Designing a nanobody against a DUF86 domain-containing protein

The site on this target, a DUF86 domain-containing protein from Alphaproteobacteria, poses a problem of mixed chemistry. Its helices and loops put aliphatic side chains and a tryptophan close to arginines and carboxylates. Covering nonpolar surface generally pays, while taking water away from a charged group is costly unless that group gets a suitable partner.

The target sequence: MVRRSHRLRLLDMAAQMAAIEAAVAGRDADALRQDWLLRSAVERGVEVISEASRHLDPALTAAHPEVPWRRVADIGNWMRHAYEQVDPALILAVVTDHFPALAHAVSVMLAQTPED

The starting binder, a 126-residue nanobody (VHH): QVQLVESGGGLVQAGGSLRLSCAASGRTSDLFNMGWFRQAQGKEREFVATISLFVDKIYYTNSVKGRFTISRDDATNTVYLQMNSLKPEDTAIYYCAAQNNPTLKGVESLSNYVYWGQGTQVTVSS

The predicted pose of the binder on its target:
Amino acid sequence: MVRRSHRLRLLDMAAQMAAIEAAVAGRDADALRQDWLLRSAVERGVEVISEASRHLDPALTAAHPEVPWRRVADIGNWMRHAYEQVDPALILAVVTDHFPALAHAVSVMLAQTPED
Amino acid sequence: QVQLVESGGGLVQAGGSLRLSCAASGRTSDLFNMGWFRQAQGKEREFVATISLFVDKIYYTNSVKGRFTISRDDATNTVYLQMNSLKPEDTAIYYCAAQNNPTLKGVESLSNYVYWGQGTQVTVSS
Repeated sequence: MVRRSHRLRLLDMAAQMAAIEAAVAGRDADALRQDWLLRSAVERGVEVISEASRHLDPALTAAHPEVPWRRVADIGNWMRHAYEQVDPALILAVVTDHFPALAHAVSVMLAQTPED
Repeated sequence: QVQLVESGGGLVQAGGSLRLSCAASGRTSDLFNMGWFRQAQGKEREFVATISLFVDKIYYTNSVKGRFTISRDDATNTVYLQMNSLKPEDTAIYYCAAQNNPTLKGVESLSNYVYWGQGTQVTVSS
């Protein structure tokens, strides 16, 4: 059902944000530059979040203008086309600057999207 | 694909203020960083300021810190440079530039900017 699929995308976003935040906790951009595996995992997680966001109901995303939804959706496209050009400092800045608002918005949306 | 149009240049006395605007049009979703470079007569084009369109990062060259403020308006795809406490040494053609590479490295390097405006003259008289 449409609402169930939408809820699964929200759960995916929440899980990836939590995993990324844990993985980068206490690390800076140099740590990501020096650890290819960590950098690759974080980049993939951000890509998953970006793709899931493209499938959210526009009415729900419109209720959360504090999240730059268009830019969140666009980062996945950049990662697919800019292989090995994605700056670790940029990725870490995305986590720092946007995950708090995005995580809050996702939690509110989950509360509004009950299980079927 | 992307067009950049500057406005707001002019003649101003030392100590005065000007606000430059750069409106981006076309495929603006490709843009990652936008900023300002300037070129004084007889000198090389130099970095002034850049703002990320994606994260909360702003960069200034040292000589303008505390005097210039870069800001953005995502609704209009416009970047502003508020220039206060202007000095004769700020006299230059100011160019808007945009970068479509998803990076925060090399924001001061001319070679990383693929889109450029025509430039607007700023003249600061003694």

Numbering runs sequentially along each chain and follows no antibody scheme. Every structure and outcome here is computed, and none has been confirmed by experiment. Each variant is built on the current lead, meaning the best design so far, and compared with it. The first lead is the starting design, which the prediction cannot place reliably on the target.

1. S29Y+D56G is predicted to be unfavorable for binding. The mutations put a large aromatic ring in place of a small hydroxyl side chain in CDR1 and strip an acidic side chain from CDR2. Neither the start nor this variant settles into a dependable position, so there are no contacts to explain the decline, and it cannot be assigned to either mutation. The starting design stays as the lead.

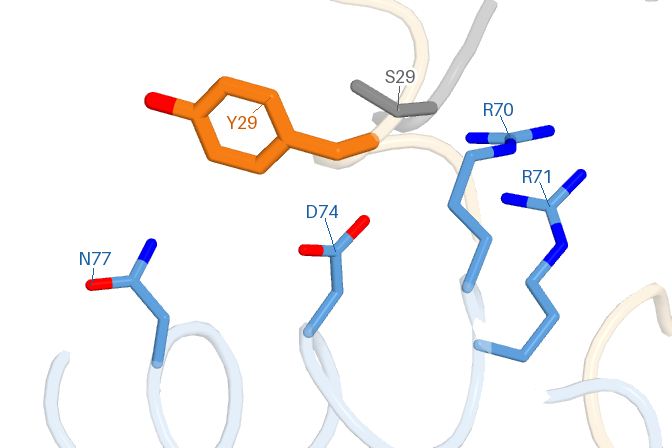
S29Y is shown with target Arg70, Arg71, Asp74 and Asn77, with the old side chain in gray, the new one in orange and target residues in blue. Here and below, any dashes link polar atoms that lie close in one sampled model; the discussion ignores those that don't recur across predictions.

2. If L31F is applied to the binder, predicted binding goes down. This CDR1 position stays hydrophobic but trades a branched side chain for a larger, flat ring. The complex is still too uncertain to offer a structural reason, and Leu31 is kept.

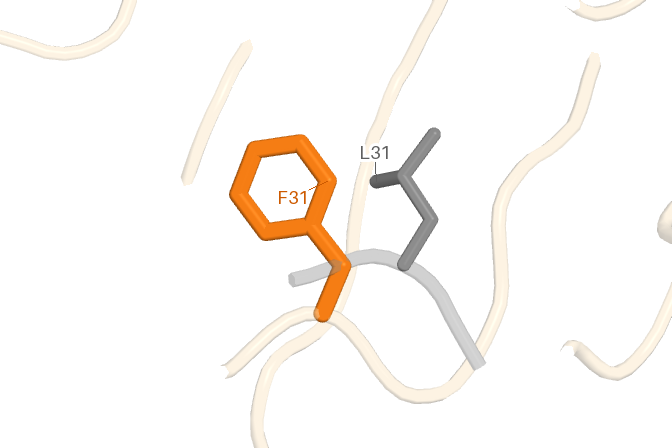
L31F is shown with no target residue near enough to be drawn.

3. According to the prediction, D56N makes the binder far better at holding the target. The nanobody now takes up a well-defined position, in which Asn56 of CDR2 rests against target Asp97 and hydrogen bonds to it through both backbone and side chain. Asparagine is about the size of aspartate, but it is neutral and can donate a hydrogen bond, so it probably turns repulsion between carboxylates into a compatible pairing. Glycine also removes the charge in variant 1, but it adds flexibility and comes with a second mutation, either of which could mask a benefit. The D56N variant becomes the current lead.

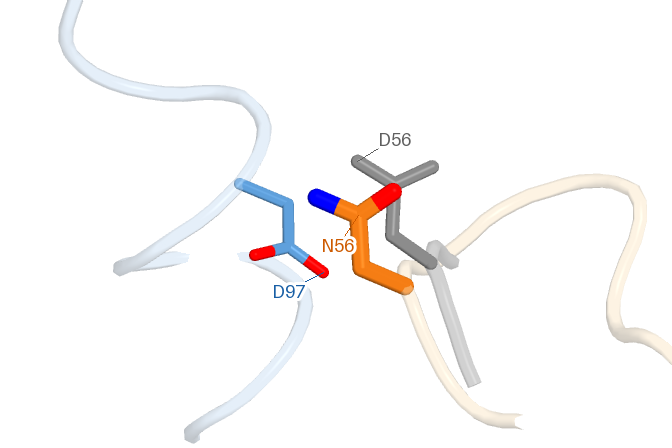
D56N is shown beside target Asp97.

4. The modelled grip of the T103N variant on the target tightens. Thr103 in CDR3 simply lies against target Trp78. Asn103 keeps that contact, reaches target Asp87, and hydrogen bonds to target Glu84 and the backbone of Gln85 and Asp87. An amide both donates and accepts hydrogen bonds, which likely suits this polar target loop. Nearby, binder Asn101 moves its hydrogen bond from target Trp78 to Glu84, and the backbones of binder Leu104 and Lys105 gain bonds to Asp87, although Lys105 stops packing against it. T103N joins D56N in the current lead.

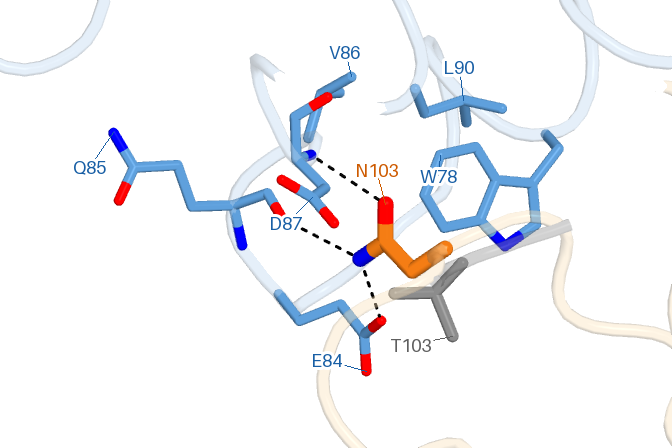
T103N is shown with target Trp78, Glu84, Gln85, Val86, Asp87 and Leu90.

5. The computed affinity of the S29K+P102L variant, set against the current lead, comes out far behind. In CDR1, Lys29 still touches target Arg70, but it lacks the hydrogen bond that serine makes there and brings a positive charge toward an arginine. In CDR3, Leu102 keeps proline's contacts with target Trp78 and Leu90 and adds Ile75. Meanwhile binder Asn101 and Asn103 lose their hydrogen bonds to target Glu84, and Asn103 also lets go of the Gln85 backbone. Proline's rigidity may be what holds these flanking asparagines in place, though the two mutations are not tested separately. Both are dropped.

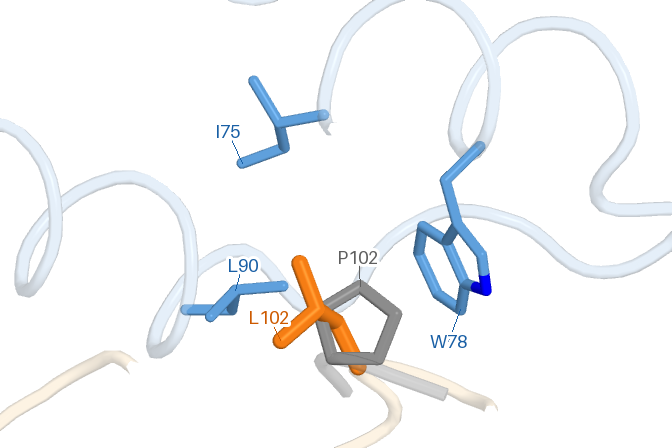
P102L is shown against target Ile75, Trp78 and Leu90.

6. N56K is roughly neutral for predicted binding. In the current lead, Asn56 sits against target Asp97 and hydrogen bonds to it through the backbone, with the earlier side-chain bond no longer seen. Lys56 does the same and forms no salt bridge despite its positive charge. This suggests that the gain from D56N owes more to removing the acid than to anything unique about the amide. The lead keeps Asn56.

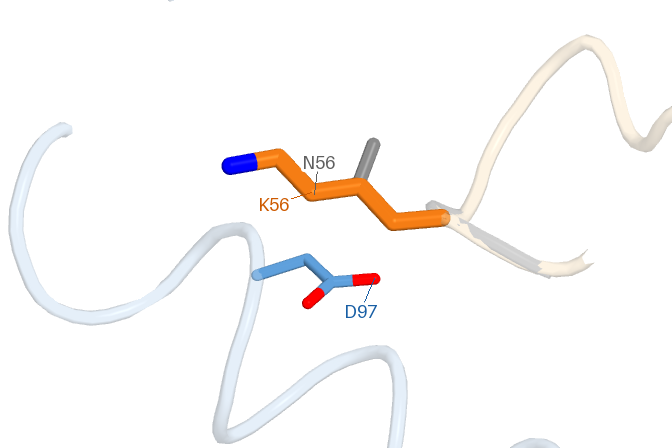
N56K is shown next to target Asp97.

7. With N101T applied, binding is expected to go down sharply. Asn101 in CDR3 lies against target Trp78 and hydrogen bonds to Glu84, whereas Thr101 makes no lasting contact. Threonine branches close to the backbone and probably lacks the reach for either job. CDR1 changes too: binder Phe32 picks up target Trp78 and Leu90, binder Ser29 leaves target Arg70, and binder Asp30 moves away from the like-charged target Asp74. The new packing evidently does not compensate, and Asn101 stays.

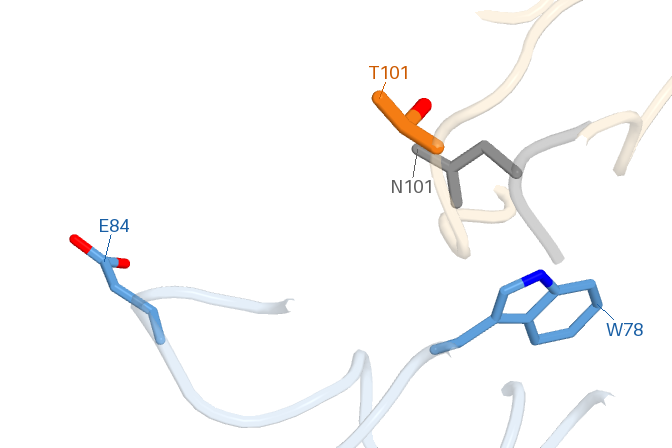
N101T is shown with target Trp78 and Glu84.

8. The prediction has L53V making the binder much worse at holding the target. Leucine and valine at this CDR2 position both only graze target Arg71, so the direct contacts do not explain the loss. Elsewhere, binder Phe32 gains target Trp78, binder Phe54 gains target Asp74, and the binder's own framework Asp74 forms a salt bridge with target Arg71. Binder Ser29 and Asp30 again move away from their target neighbors. Leu53 may support the arrangement of the loops in a way that the shorter, beta-branched valine cannot. The lead is unchanged.

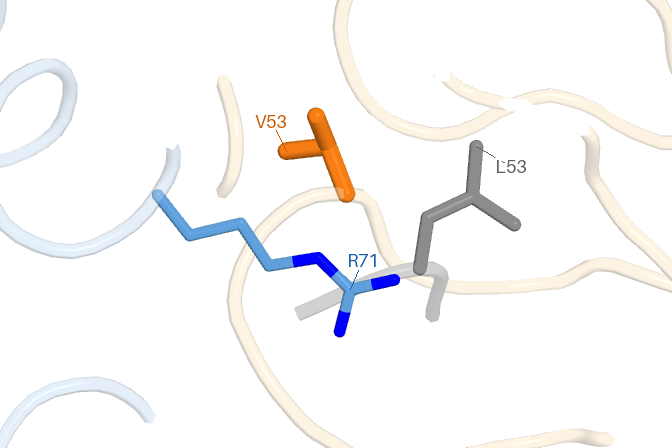
L53V is shown near target Arg71.

9. The predicted grip of the L53K+F54L variant loosens. In the lead, Phe54 of CDR2 nestles among target Pro68, Arg71, Val72, Ile75, Val94 and His98. Leu54 retains only the Ile75 contact and the backbone hydrogen bond to His98. Lys53 adds a backbone hydrogen bond to target Arg71, and binder Lys57 reaches target Ala93, but Ser29 comes off target Arg70. An underfilled pocket is a plausible cause, although the lysine could contribute. Neither mutation is kept.

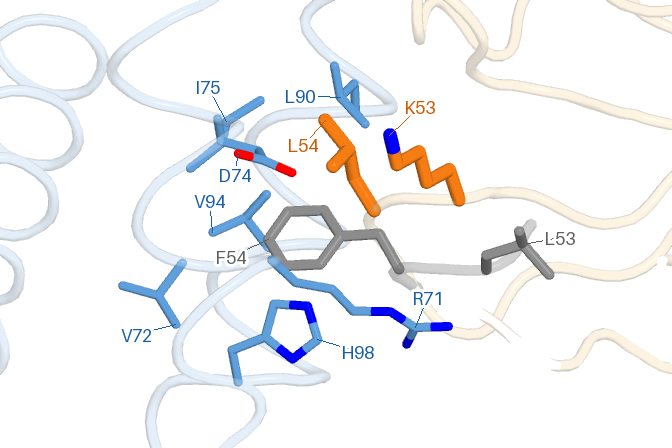
L53K+F54L is shown with target Arg71, Val72, Asp74, Ile75, Leu90, Val94 and His98.

10. In computed affinity, the F54M variant comes out behind the current lead. This time position 54 changes alone. Met54 keeps the backbone hydrogen bond to target His98 and touches Arg71 and Ile75, but gives up packing with Pro68, Val72, Val94 and His98. Binder Phe32, Leu53 and Asp74 gain contacts, while Ser29 loses its hold on target Arg70. A flexible hydrophobic chain seems a poor substitute for a broad, rigid ring here, and the lead retains Phe54.

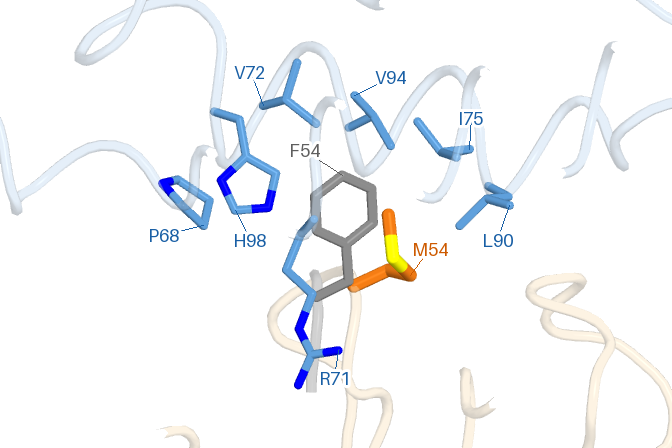
F54M is shown among target Pro68, Arg71, Val72, Ile75, Leu90, Val94 and His98.

11. F54I is computed to be unfavorable for binding. Ile54 contacts target Arg71, Ile75 and Leu90, but no longer lies against Pro68, Val72, Val94 or His98. Binder Ser29 disengages from target Arg70, which now hydrogen bonds to the binder's framework Asn77. The backbone bond to His98 survives with leucine, methionine and isoleucine alike, so their shared shortcoming is probably side-chain size and shape. The mutation is discarded.

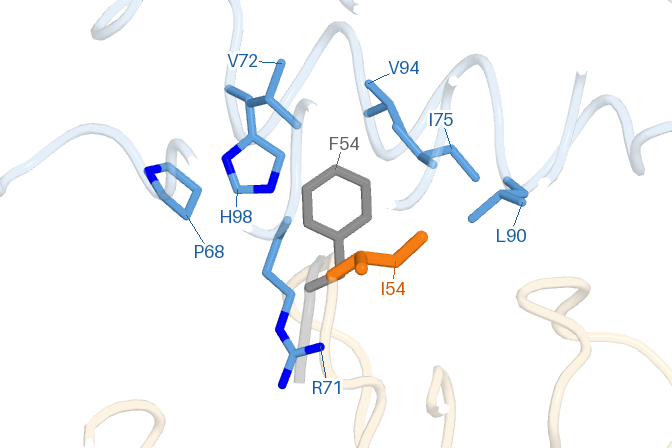
F54I is shown with target Pro68, Arg71, Val72, Ile75, Leu90, Val94 and His98.

12. If V55R is applied to the binder, predicted binding falls steeply. Val55 in CDR2 sits on a nonpolar helical patch formed by target Leu90, Ala93 and Val94. With arginine there, the nanobody can no longer be placed with any certainty, so its new contacts are unknown. A long, charged side chain is probably hard to fit and costly to bury on that patch, even with target Asp97 nearby. Val55 stays.

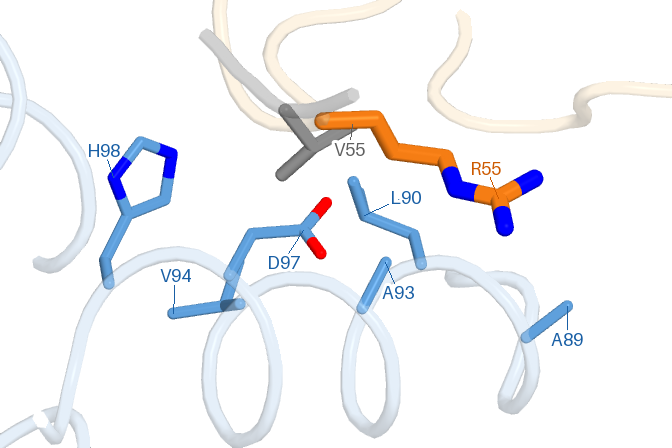
V55R is shown with target Ala89, Leu90, Ala93, Val94, Asp97 and His98.

13. According to the prediction, F54G+K105R leaves the binder far worse at holding the target. Glycine removes the ring that fills the pocket beside target His98. Arginine preserves the charge of Lys105 in CDR3, whose contact in the lead is a backbone hydrogen bond to target Asp87. No reliable complex emerges. The other results at position 54 make the missing ring the likelier cause, but an effect of K105R cannot be excluded. The lead takes neither.

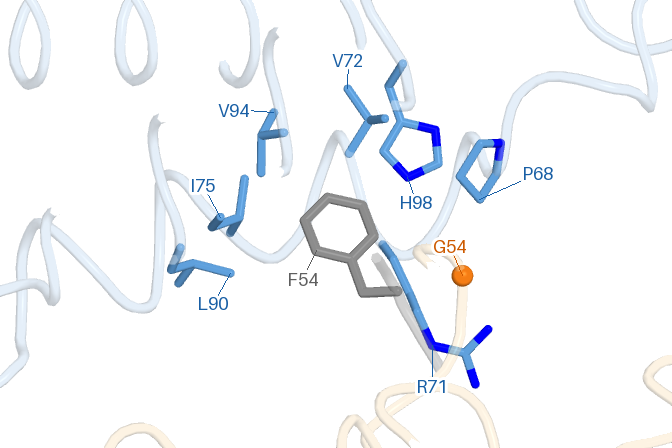
F54G is shown laid onto the earlier design's pose, with target Pro68, Arg71, Val72, Ile75, Leu90, Val94 and His98.

14. The modelled grip of the F32I+L53N variant loosens greatly. In the lead, Phe32 of CDR1 lies against target Arg71 and Asp74, while Leu53 only brushes Arg71. The variant has no trustworthy placement from which to read contacts. Isoleucine loses the flat face that can rest against an arginine, and a polar residue at 53 may weaken the loop support suggested by L53V. Either or both could be responsible, and the lead stays as it is.

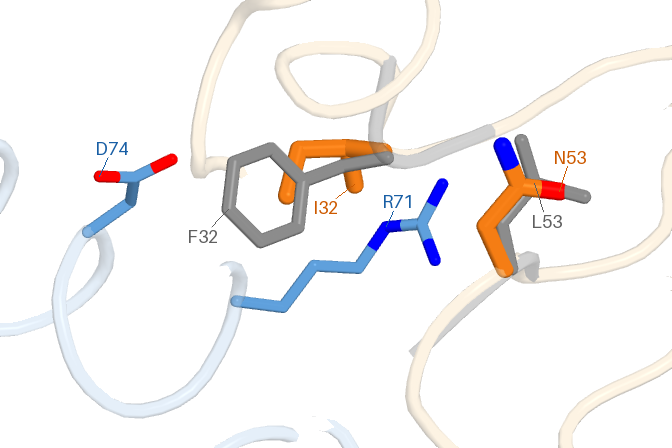
F32I+L53N is shown laid onto the earlier design's pose, beside target Arg71 and Asp74.

15. The predicted affinity of the Q99N+L104F variant, set against the current lead, comes out ahead. Both positions are in CDR3, and neither glutamine nor asparagine at 99 has a persistent contact with the target. Leu104 touches target Ala89 and Leu90 and makes a backbone hydrogen bond to Asp87, none of which Phe104 maintains. Binder Lys105 also loses its bond to Asp87. Elsewhere, binder Asn103 gains packing with target Val86, and binder Phe54 exchanges target Val72 and Ile75 for Leu90. These contacts do not readily explain the improvement, which may come from a change in loop shape and cannot be credited to either mutation alone. Both are carried forward.

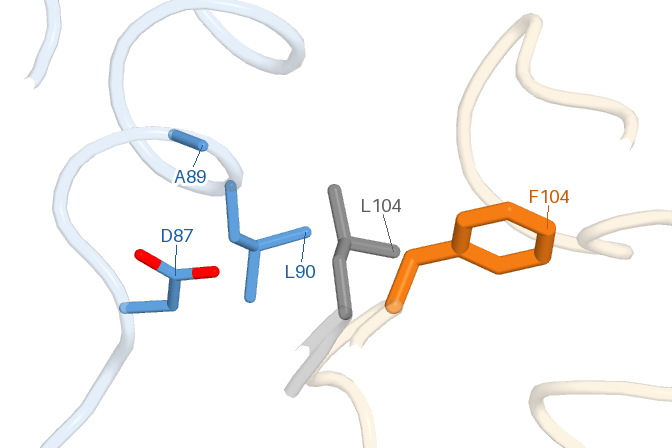
L104F is shown with target Asp87, Ala89 and Leu90.

The best design overall is D56N+Q99N+T103N+L104F, which is predicted to bind far better than the start and has a confidently modelled interface.

Its sequence: QVQLVESGGGLVQAGGSLRLSCAASGRTSDLFNMGWFRQAQGKEREFVATISLFVNKIYYTNSVKGRFTISRDDATNTVYLQMNSLKPEDTAIYYCAANNNPNFKGVESLSNYVYWGQGTQVTVSS

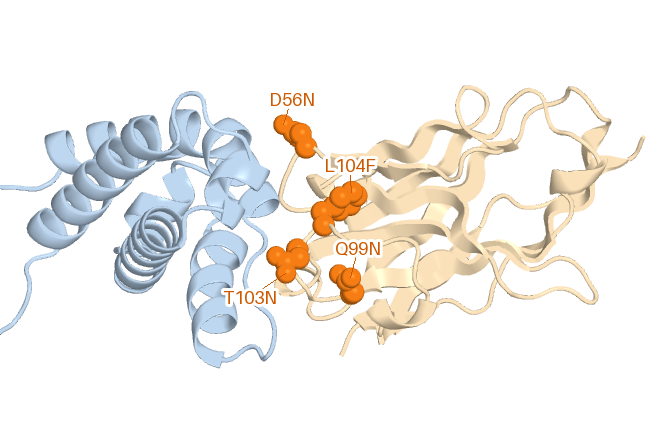
The whole final complex is shown with the target in pale blue, the binder in pale orange and the side chains that differ from the start as orange spheres.

For this target, the predictions favor a hydrophobic center supplied by CDR2. Binder position 54 does best with an aromatic ring, which in the final model sits among target Pro68, Arg71, Leu90, Val94 and His98. Position 55 suits a compact nonpolar side chain against target Leu90, Ala93 and Val94. Position 56 faces target Asp97, where asparagine and lysine do about equally well and aspartate does far worse.

In CDR3, they favor asparagines at 101 and 103, hydrogen bonding to the target loop from Glu84 to Asp87, with Pro102 between them against target Trp78 and Leu90. Binder Asn99 and Phe104 are favored as a pair, for reasons that remain unclear. CDR1 covers the target's arginines: Ser29 touches Arg70 and Asp30 forms a salt bridge with it, while Phe32 and the backbones of Thr28 and Leu31 engage Arg71. Like charges remain close there, with binder Arg27 near target Arg70 and binder Asp30 near target Asp74.

The predictions argue against an acid at binder position 56, a nonaromatic replacement at 54, arginine at 55 and threonine at 101. They also favor keeping Leu53, where even a conservative change to valine is costly although the residue hardly meets the target.